# Design review of a minibinder against Acidaminococcus ribonuclease

The target was a ribonuclease from Acidaminococcus.

Target sequence: MKSKKLPESVFLERIHALQRDLCTLASQPVEQKNVNFGVQLIVVNGRERAVVTIYNGKDGWRPVLSQKEGPFFDRVRNVVFGMDAASSTPSGEKGVGPLLTLLGAVKKPGELWAGSDESGKGDYLGPLCVAAVILDEIGAKKLLALGVRDSKTLSDAKIRRLAPQVYAIAKASAAAALMPQQYNEEYEKAQNLNPLLSTYHIGAIMTVLKKVPECHFALVDQFTRSPYIKNELERAVPGLSVYSHTKGEADMAVAAASILARSLFLKKMEELSQEAGFELPFGGGAQATRAAEKIIQQEGRERLGHYAKLHFANTKNLKG

Starting binder sequence: EIDEIEFLIQLPDGTVIPVTDNKESIREARDYLKDRLENADDSTSDELKEAIREGIRRAEKRL

Here is the predicted structure of the unmutated complex.
Amino acid sequence: MKSKKLPESVFLERIHALQRDLCTLASQPVEQKNVNFGVQLIVVNGRERAVVTIYNGKDGWRPVLSQKEGPFFDRVRNVVFGMDAASSTPSGEKGVGPLLTLLGAVKKPGELWAGSDESGKGDYLGPLCVAAVILDEIGAKKLLALGVRDSKTLSDAKIRRLAPQVYAIAKASAAAALMPQQYNEEYEKAQNLNPLLSTYHIGAIMTVLKKVPECHFALVDQFTRSPYIKNELERAVPGLSVYSHTKGEADMAVAAASILARSLFLKKMEELSQEAGFELPFGGGAQATRAAEKIIQQEGRERLGHYAKLHFANTKNLKG
Amino acid sequence: EIDEIEFLIQLPDGTVIPVTDNKESIREARDYLKDRLENADDSTSDELKEAIREGIRRAEKRL
């Protein structure tokens, strides 16, 4: 197979250009470190730290980023992958918001499309949730007017308010909550989140397509380079065209799915909190570790997997 | 309005079969798996055949 490795001088020129762009997001100079077959750029903004690794191997220029979430990390990803940030932050004036669809170049205006998204993948406690939604353009315009956009840009209160509107307007919707006990069993087999996540995106999309067989387009946010999602969906649903996009959240069907996934995550966290007898925190930080220690004290170590995704580093940091 | 997926059956060949919380979905998954098993040939691994049988058992248990 022919190597795509860049000449060293070309690679470094691109690294320096990227470093200059990333400096616009940083509160201090962007640190550069050499690694095997590449370079790391370390972007710090206050207390937030993103690591951007660029490999120059036989596949050529290959960026790898932190799996962290949030506006800072989104901006870093946008710079690294060269995507123009859609105007996702309203200024109080007319601006560019989320799009009706990312599939406008491949589908006709009257055609339906499916989108999917997940919630809870970065939370130590609670489930992994995945949802899928089918829209037409009339529904997408209604959701846009209601303020539907990527759930990461919305408060949980607004997500709870919007989720019923998504149900009412979508042509079909489906969701799954993979609770921690089952999550841990499935993760142990794969030892990798991406195959597990792929399986649930496939399942959610298949479910809505069964309800609306006239839908011939699906969009999945690109979280892996594997063709598995595309191949399995197109095999199972003849005539379906599957697309992936690194900024899939700009699409209204993906954004609507993100709201349903987050809404289900919130519901399941409330159920787990009632079971634990106290409010379980979100995230993968120290608060989640302390909550897990309280669960162990109350219910024993053997019960931890009922609440927590055990492969998280938090598990190794537990005192108990 | 929203279909809640109760579980997924994933086969060793990468096939994904979602099962929602209704008997029609469960019967469809079972029937698909029975057809796969009936059409198995020498190229179908023992691992795949056993996964199919287990999927059938999971579906039938819920019927």

All structures and outcomes here were computed predictions, and none was confirmed by experiment.

## The N-terminal loop and the interface margins

The first mutant combined Glu1→Ser at the binder's N-terminus with Gln10→Lys in strand 1, and it ranked higher than the starting design. Glu1 had only grazed target Tyr167 and Ser173, and serine did the same while also brushing target Lys211. Gln10 had hydrogen-bonded to target Thr199 and Tyr228, whereas lysine lay against both without those bonds. Binder Ile5 also gained packing with target Ala175. Neither substitution could be credited alone, and both passed into the incumbent, the best design so far.

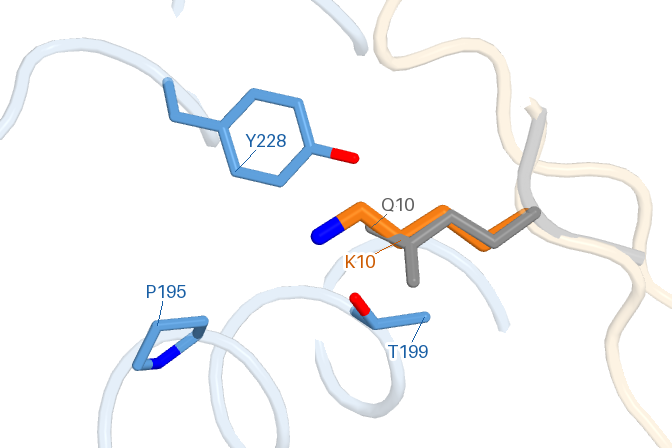
Gln10→Lys near target Pro195, Thr199 and Tyr228, with the old side chain in gray, the new one in orange and target residues in blue. Here and below, any dashes link polar atoms that lie close in one sampled model; the text counts only contacts that most of the models share.

Ile2→Val, in the N-terminal loop, left computed binding about the same and was not kept. Both side chains rested on target Tyr167, Ser173 and Ala174, although binder Asp3 lost its packing with target Thr207. The smaller branched residue apparently covered this patch about as well.

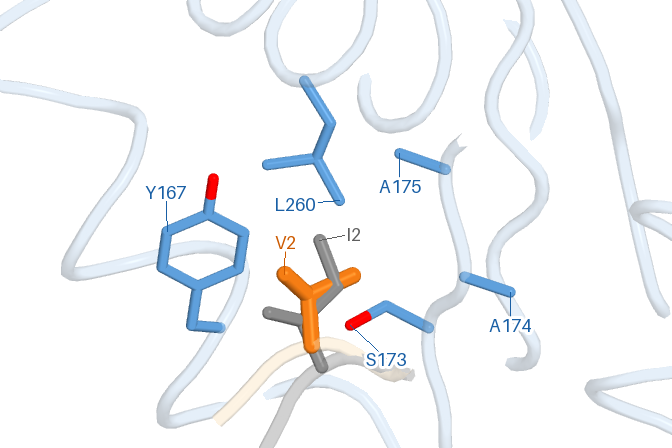
Ile2→Val beside target Tyr167, Ser173 and Ala174.

Pairing Ser1→Gln with Arg27→Ile in helix 1 gave a mutant roughly level with the incumbent, which stayed in place. Glutamine made the same glancing contacts as serine, and neither residue at binder position 27 engaged the target consistently.

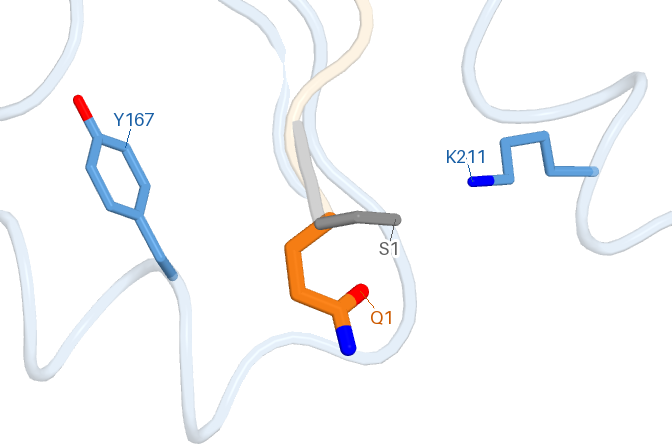
Ser1→Gln near target Tyr167 and Lys211.

## The binder's strands against the target helix

With Leu8→Val in strand 1, predicted affinity was higher, and the mutant became the incumbent. Leucine had packed against Thr199, Tyr200 and Gly203 on a target helix. Valine retained the first two contacts, and binder Val16 gained packing with target Glu232. A short, β-branched side chain suits a strand and may have let the sheet settle more comfortably against the helix.

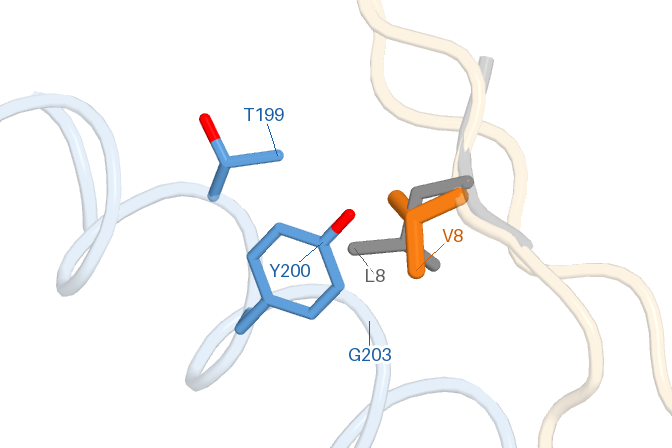
Leu8→Val facing target Thr199, Tyr200 and Gly203.

Val16→Ile in strand 2 was inferior by the score and was set aside. Valine had touched target Ile202 and Glu232, with a hydrogen bond from its backbone to the latter. Isoleucine kept only the Ile202 contact. Target Tyr228 also lost both its packing with binder Lys10 and its hydrogen bond to the backbone of binder Gly14, suggesting that the extra carbon had nudged this end of the sheet out of position.

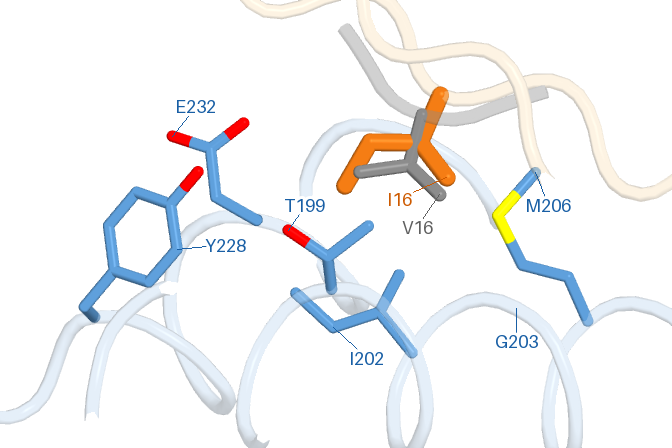
Val16→Ile among target Ile202, Met206, Tyr228 and Glu232.

The mutant carrying Ile5→Thr in strand 1 and Thr20→Tyr in strand 2 ranked far lower and was dropped. It could not be placed reliably on the target, so its contacts were unknown. In the incumbent, Ile5 paired backbone to backbone with target Ala175 and packed among target Ala175, Ala176, Ala204 and Thr207, while binder Thr20 only skimmed Thr207. A polar group in that alanine-rich site was a plausible cause, but this mutant did not separate the two substitutions.

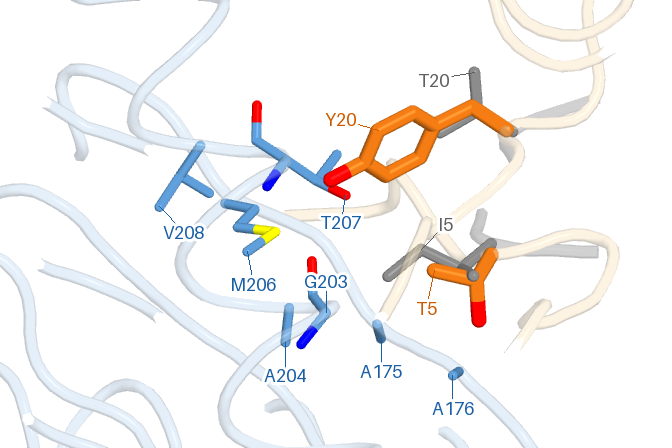
Ile5→Thr and Thr20→Tyr laid onto the earlier design's pose, near target Ala175, Ala176, Ala204 and Thr207.

Val8→Tyr sent computed binding sharply down, so valine stayed. Tyrosine kept valine's contacts with target Thr199 and Tyr200, added target Ala176 and Gly203, and hydrogen-bonded to the target backbone at Tyr200 and Ala204. Binder Val16 lost its packing with target Glu232, but the contacts alone did not explain so large a fall. The ring may have been too bulky for a close fit between sheet and helix.

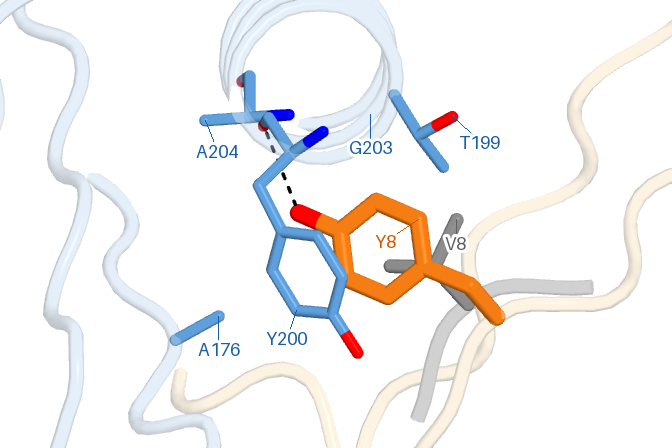
Val8→Tyr with target Ala176, Thr199, Tyr200, Gly203 and Ala204.

After Pro18→Phe in strand 2, the design was expected to be a much weaker binder, and it was discarded. Proline had sat against target Gly203 and Met206, whereas the mutant had no dependable binding arrangement. Because glycine lacks a side chain, a partner can approach the helix closely there, and the space that suited proline was perhaps too tight for phenylalanine.

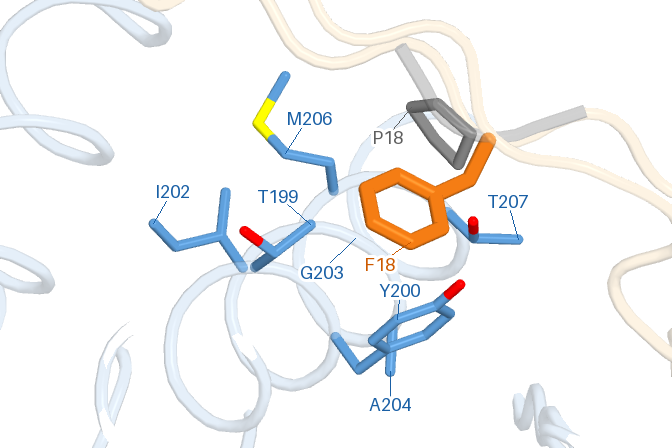
Pro18→Phe near target Gly203, Met206 and Thr207.

## The strand pairing and its surroundings

Glu4→Met in strand 1, together with Val16→Ile, was superior by the score, and both entered the incumbent. Glutamate had made little contact with target Ala175, but methionine packed against it and reached target Leu264. Ile16 lay against target Ile202 and Met206, giving up target Glu232. The backbones of binder Glu6 and Val8 gained hydrogen bonds to target Gln182 and Tyr200, respectively. Binder Lys10 traded its packing with target Thr199 and Tyr228 for a hydrogen bond to that tyrosine, while binder Gly14 lost its own bond to it.

Since Val16→Ile alone had ranked lower on the same background, the gain pointed to Met4. Its flexible, nonpolar side chain probably suited the alanine and leucine surface better than a carboxylate did.

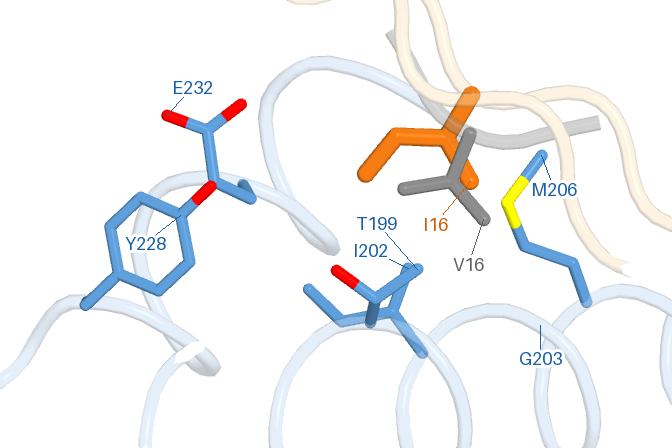
Val16→Ile beside target Ile202, Met206, Tyr228 and Glu232.

On this background, Ile2→Val made no appreciable difference to predicted affinity, and isoleucine remained. Valine held on to target Tyr167 and Ala174 but lost the packing with target Ser173, a contact that therefore seemed dispensable.

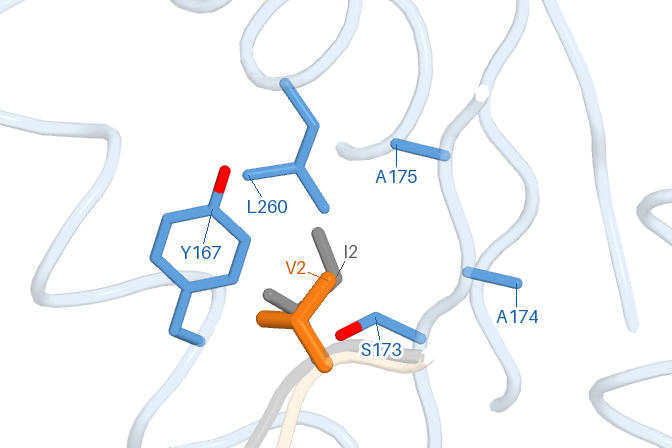
Ile2→Val with target Tyr167, Ser173 and Ala174.

Arg27→Ile by itself ranked about even with the incumbent and was not adopted. Neither side chain at this helix 1 position had a persistent target contact, which fitted the indifference to a large change in chemistry.

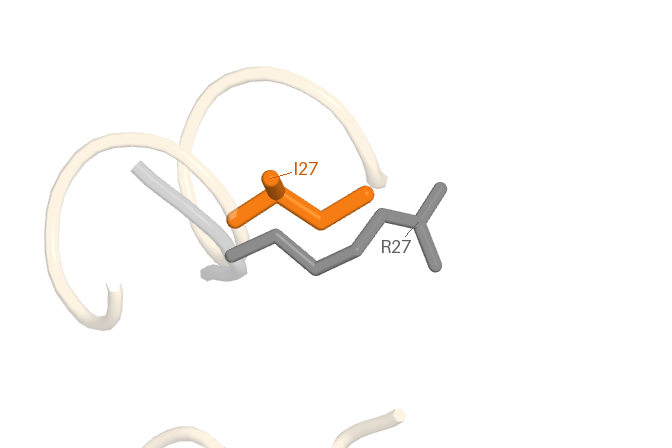
Arg27→Ile, with no target residue close enough to be drawn.

When Pro18→Leu was combined with Glu28→His in helix 1, predicted affinity was much lower, and both were rejected. Leucine still touched target Gly203 and Met206, but histidine lost Glu28's salt bridge to target Lys210, and binder Ile16 came away from target Ile202. Binder Lys10 gained packing and a salt bridge with target Glu232, and binder Glu54 gained packing with target Lys189, without making up the difference. Extra bulk at position 18 would fit the phenylalanine result, although the lost charge pair could also have been responsible.

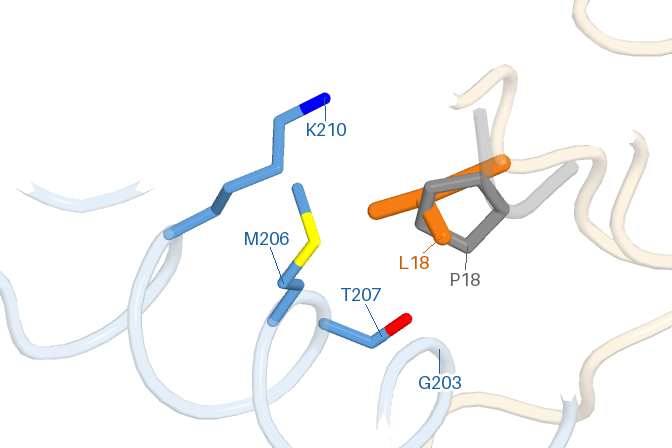
Pro18→Leu near target Gly203, Met206, Thr207 and Lys210.

Ile5→Thr on its own was far inferior by the score, leaving the incumbent unchanged. Isoleucine had supplied backbone pairing with target Ala175 and packing against target Ala175, Ala176 and Ala204. With threonine, no trustworthy placement emerged, so this substitution was enough to unsettle the modelled complex without Thr20→Tyr. Threonine is also β-branched, which suggested that the site needed nonpolar bulk as well as a strand-friendly residue.

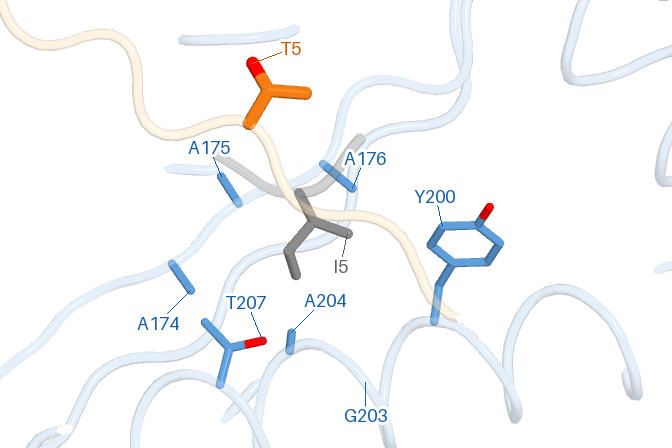
Ile5→Thr laid onto the earlier design's pose, among target Ala175, Ala176, Ala204 and Thr207.

With Met4→Arg and Ile5→Val, computed binding went down, and neither was carried forward. Arginine gave up methionine's packing with target Ala175 and Leu264 and brought a positive charge close to target Lys267 and Lys268. Valine preserved the backbone bond to target Ala175 and touched target Ala176 and Thr207, but no longer packed against Ala175 or Ala204. Charge repulsion and a less well filled site were both credible causes, and their shares could not be separated.

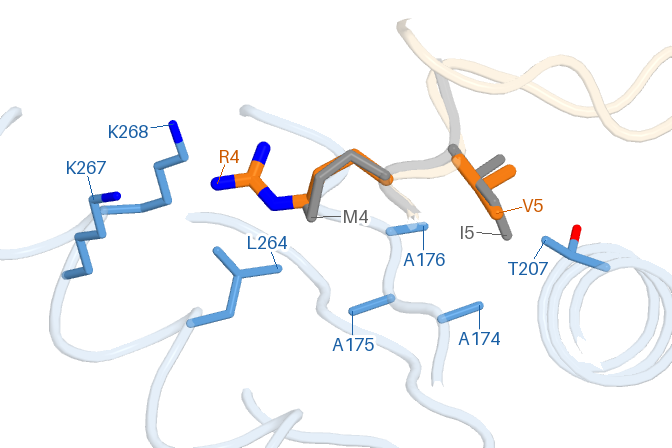
Met4→Arg and Ile5→Val with target Ala175, Ala176, Thr207, Leu264, Lys267 and Lys268.

## The helix 2 patch and strand 1

Glu54→Tyr in helix 2 gave a mutant expected to be a stronger binder, and it took over as the incumbent. Glutamate had scarcely reached target Lys189. Tyrosine packed against that lysine and hydrogen-bonded to target Glu185, while binder Arg58 gained packing with target Glu186. The ring probably offered a surface for the lysine's hydrocarbon stem, and its hydroxyl could donate a hydrogen bond to an acid that glutamate would tend to repel.

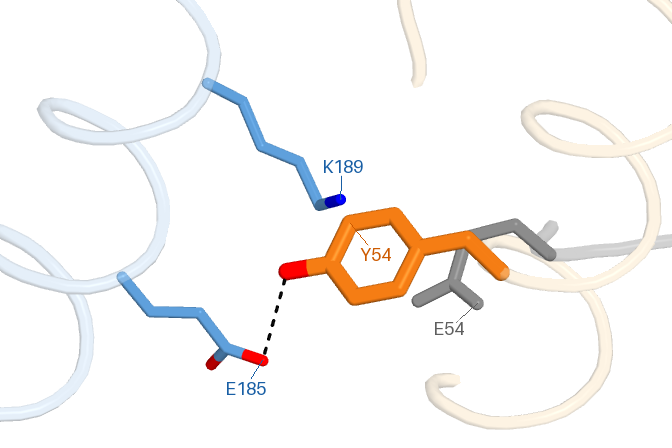
Glu54→Tyr beside target Glu185 and Lys189.

One helical turn along, Arg58→Lys ranked lower, so arginine was retained. Both residues formed a salt bridge with target Glu186, but only arginine also packed against it. New contacts from binder Asp3 to target Lys211 and from the binder's Gly14 backbone to target Arg235 did not compensate. Arginine's broad guanidinium group seemed to contribute something beyond its charge.

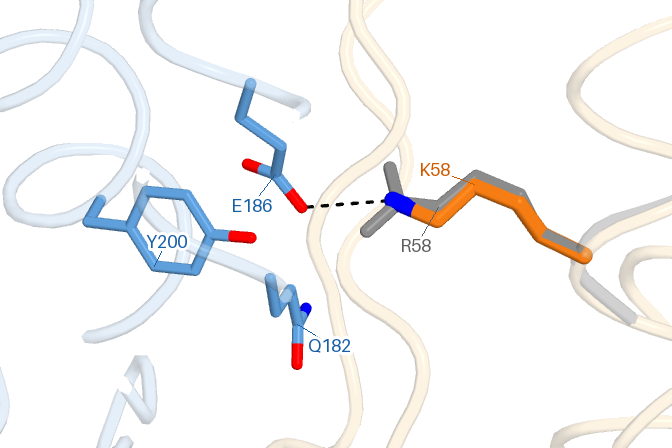
Arg58→Lys near target Gln182, Glu186 and Tyr200.

For Ser1→Gln with Val8→Glu, predicted affinity was far lower, and the incumbent stood. The mutant's position on the target was too uncertain to assign contacts. Ser1 had only brushed target Ser173 and Lys211, whereas Val8 had packed against target Thr199, Tyr200 and Gly203, with its backbone bonded to Tyr200. Ser1→Gln had earlier been part of a neutral mutant, so burying a charge at position 8 was the likelier cause, though it was not tested alone.

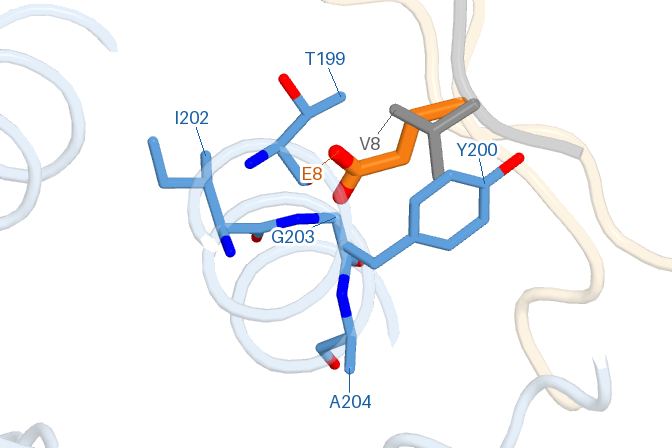
Val8→Glu laid onto the earlier design's pose, facing target Thr199, Tyr200 and Gly203.

## The interface as a whole

The best design carried Glu1→Ser, Glu4→Met, Leu8→Val, Gln10→Lys, Val16→Ile and Glu54→Tyr. It ranked far higher than the starting design, and its interface was predicted with confidence.

Final binder sequence: SIDMIEFVIKLPDGTIIPVTDNKESIREARDYLKDRLENADDSTSDELKEAIRYGIRRAEKRL

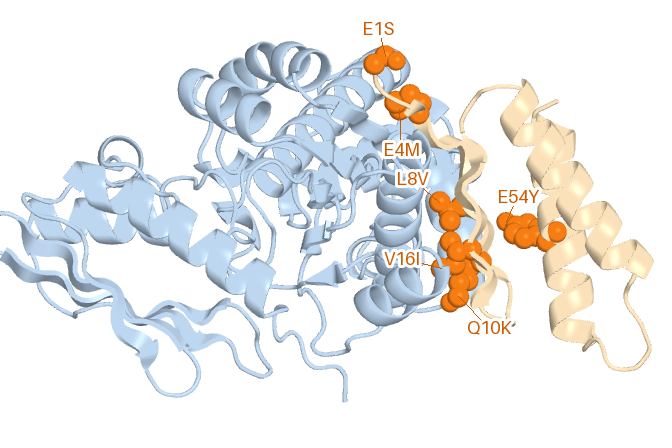
The whole final complex, with the target in pale blue, the binder in pale orange and the side chains that differ from the start as orange spheres.

The predictions favored a binder whose first strand paired with target Ser173 and Ala175 through the backbones of Asp3 and Ile5, with Asp3 also forming a salt bridge to target Lys211. Around that pairing they favored closely fitted nonpolar side chains: Met4 toward target Leu264, Ile5 among the target's alanines, a compact Val8 against target Thr199 and Tyr200, and Pro18 over target Gly203 and Met206. On helix 2, they preferred tyrosine at position 54 and arginine at position 58 against the charged patch of target Glu185, Glu186 and Lys189.

Binder Lys10 and Ile16 extended the interface to target Tyr228, Ile202 and Met206, but neither was shown to help by itself. Binder positions 1, 2 and 27 tolerated glutamine, valine and isoleucine, respectively. The predictions argued most directly against threonine at position 5 and large aromatic rings at positions 8 and 18, and less strongly against lysine at position 58. On the evidence of paired substitutions only, they also disfavored a positive charge at position 4, a negative charge at position 8, and leucine at position 18 combined with the loss of Glu28.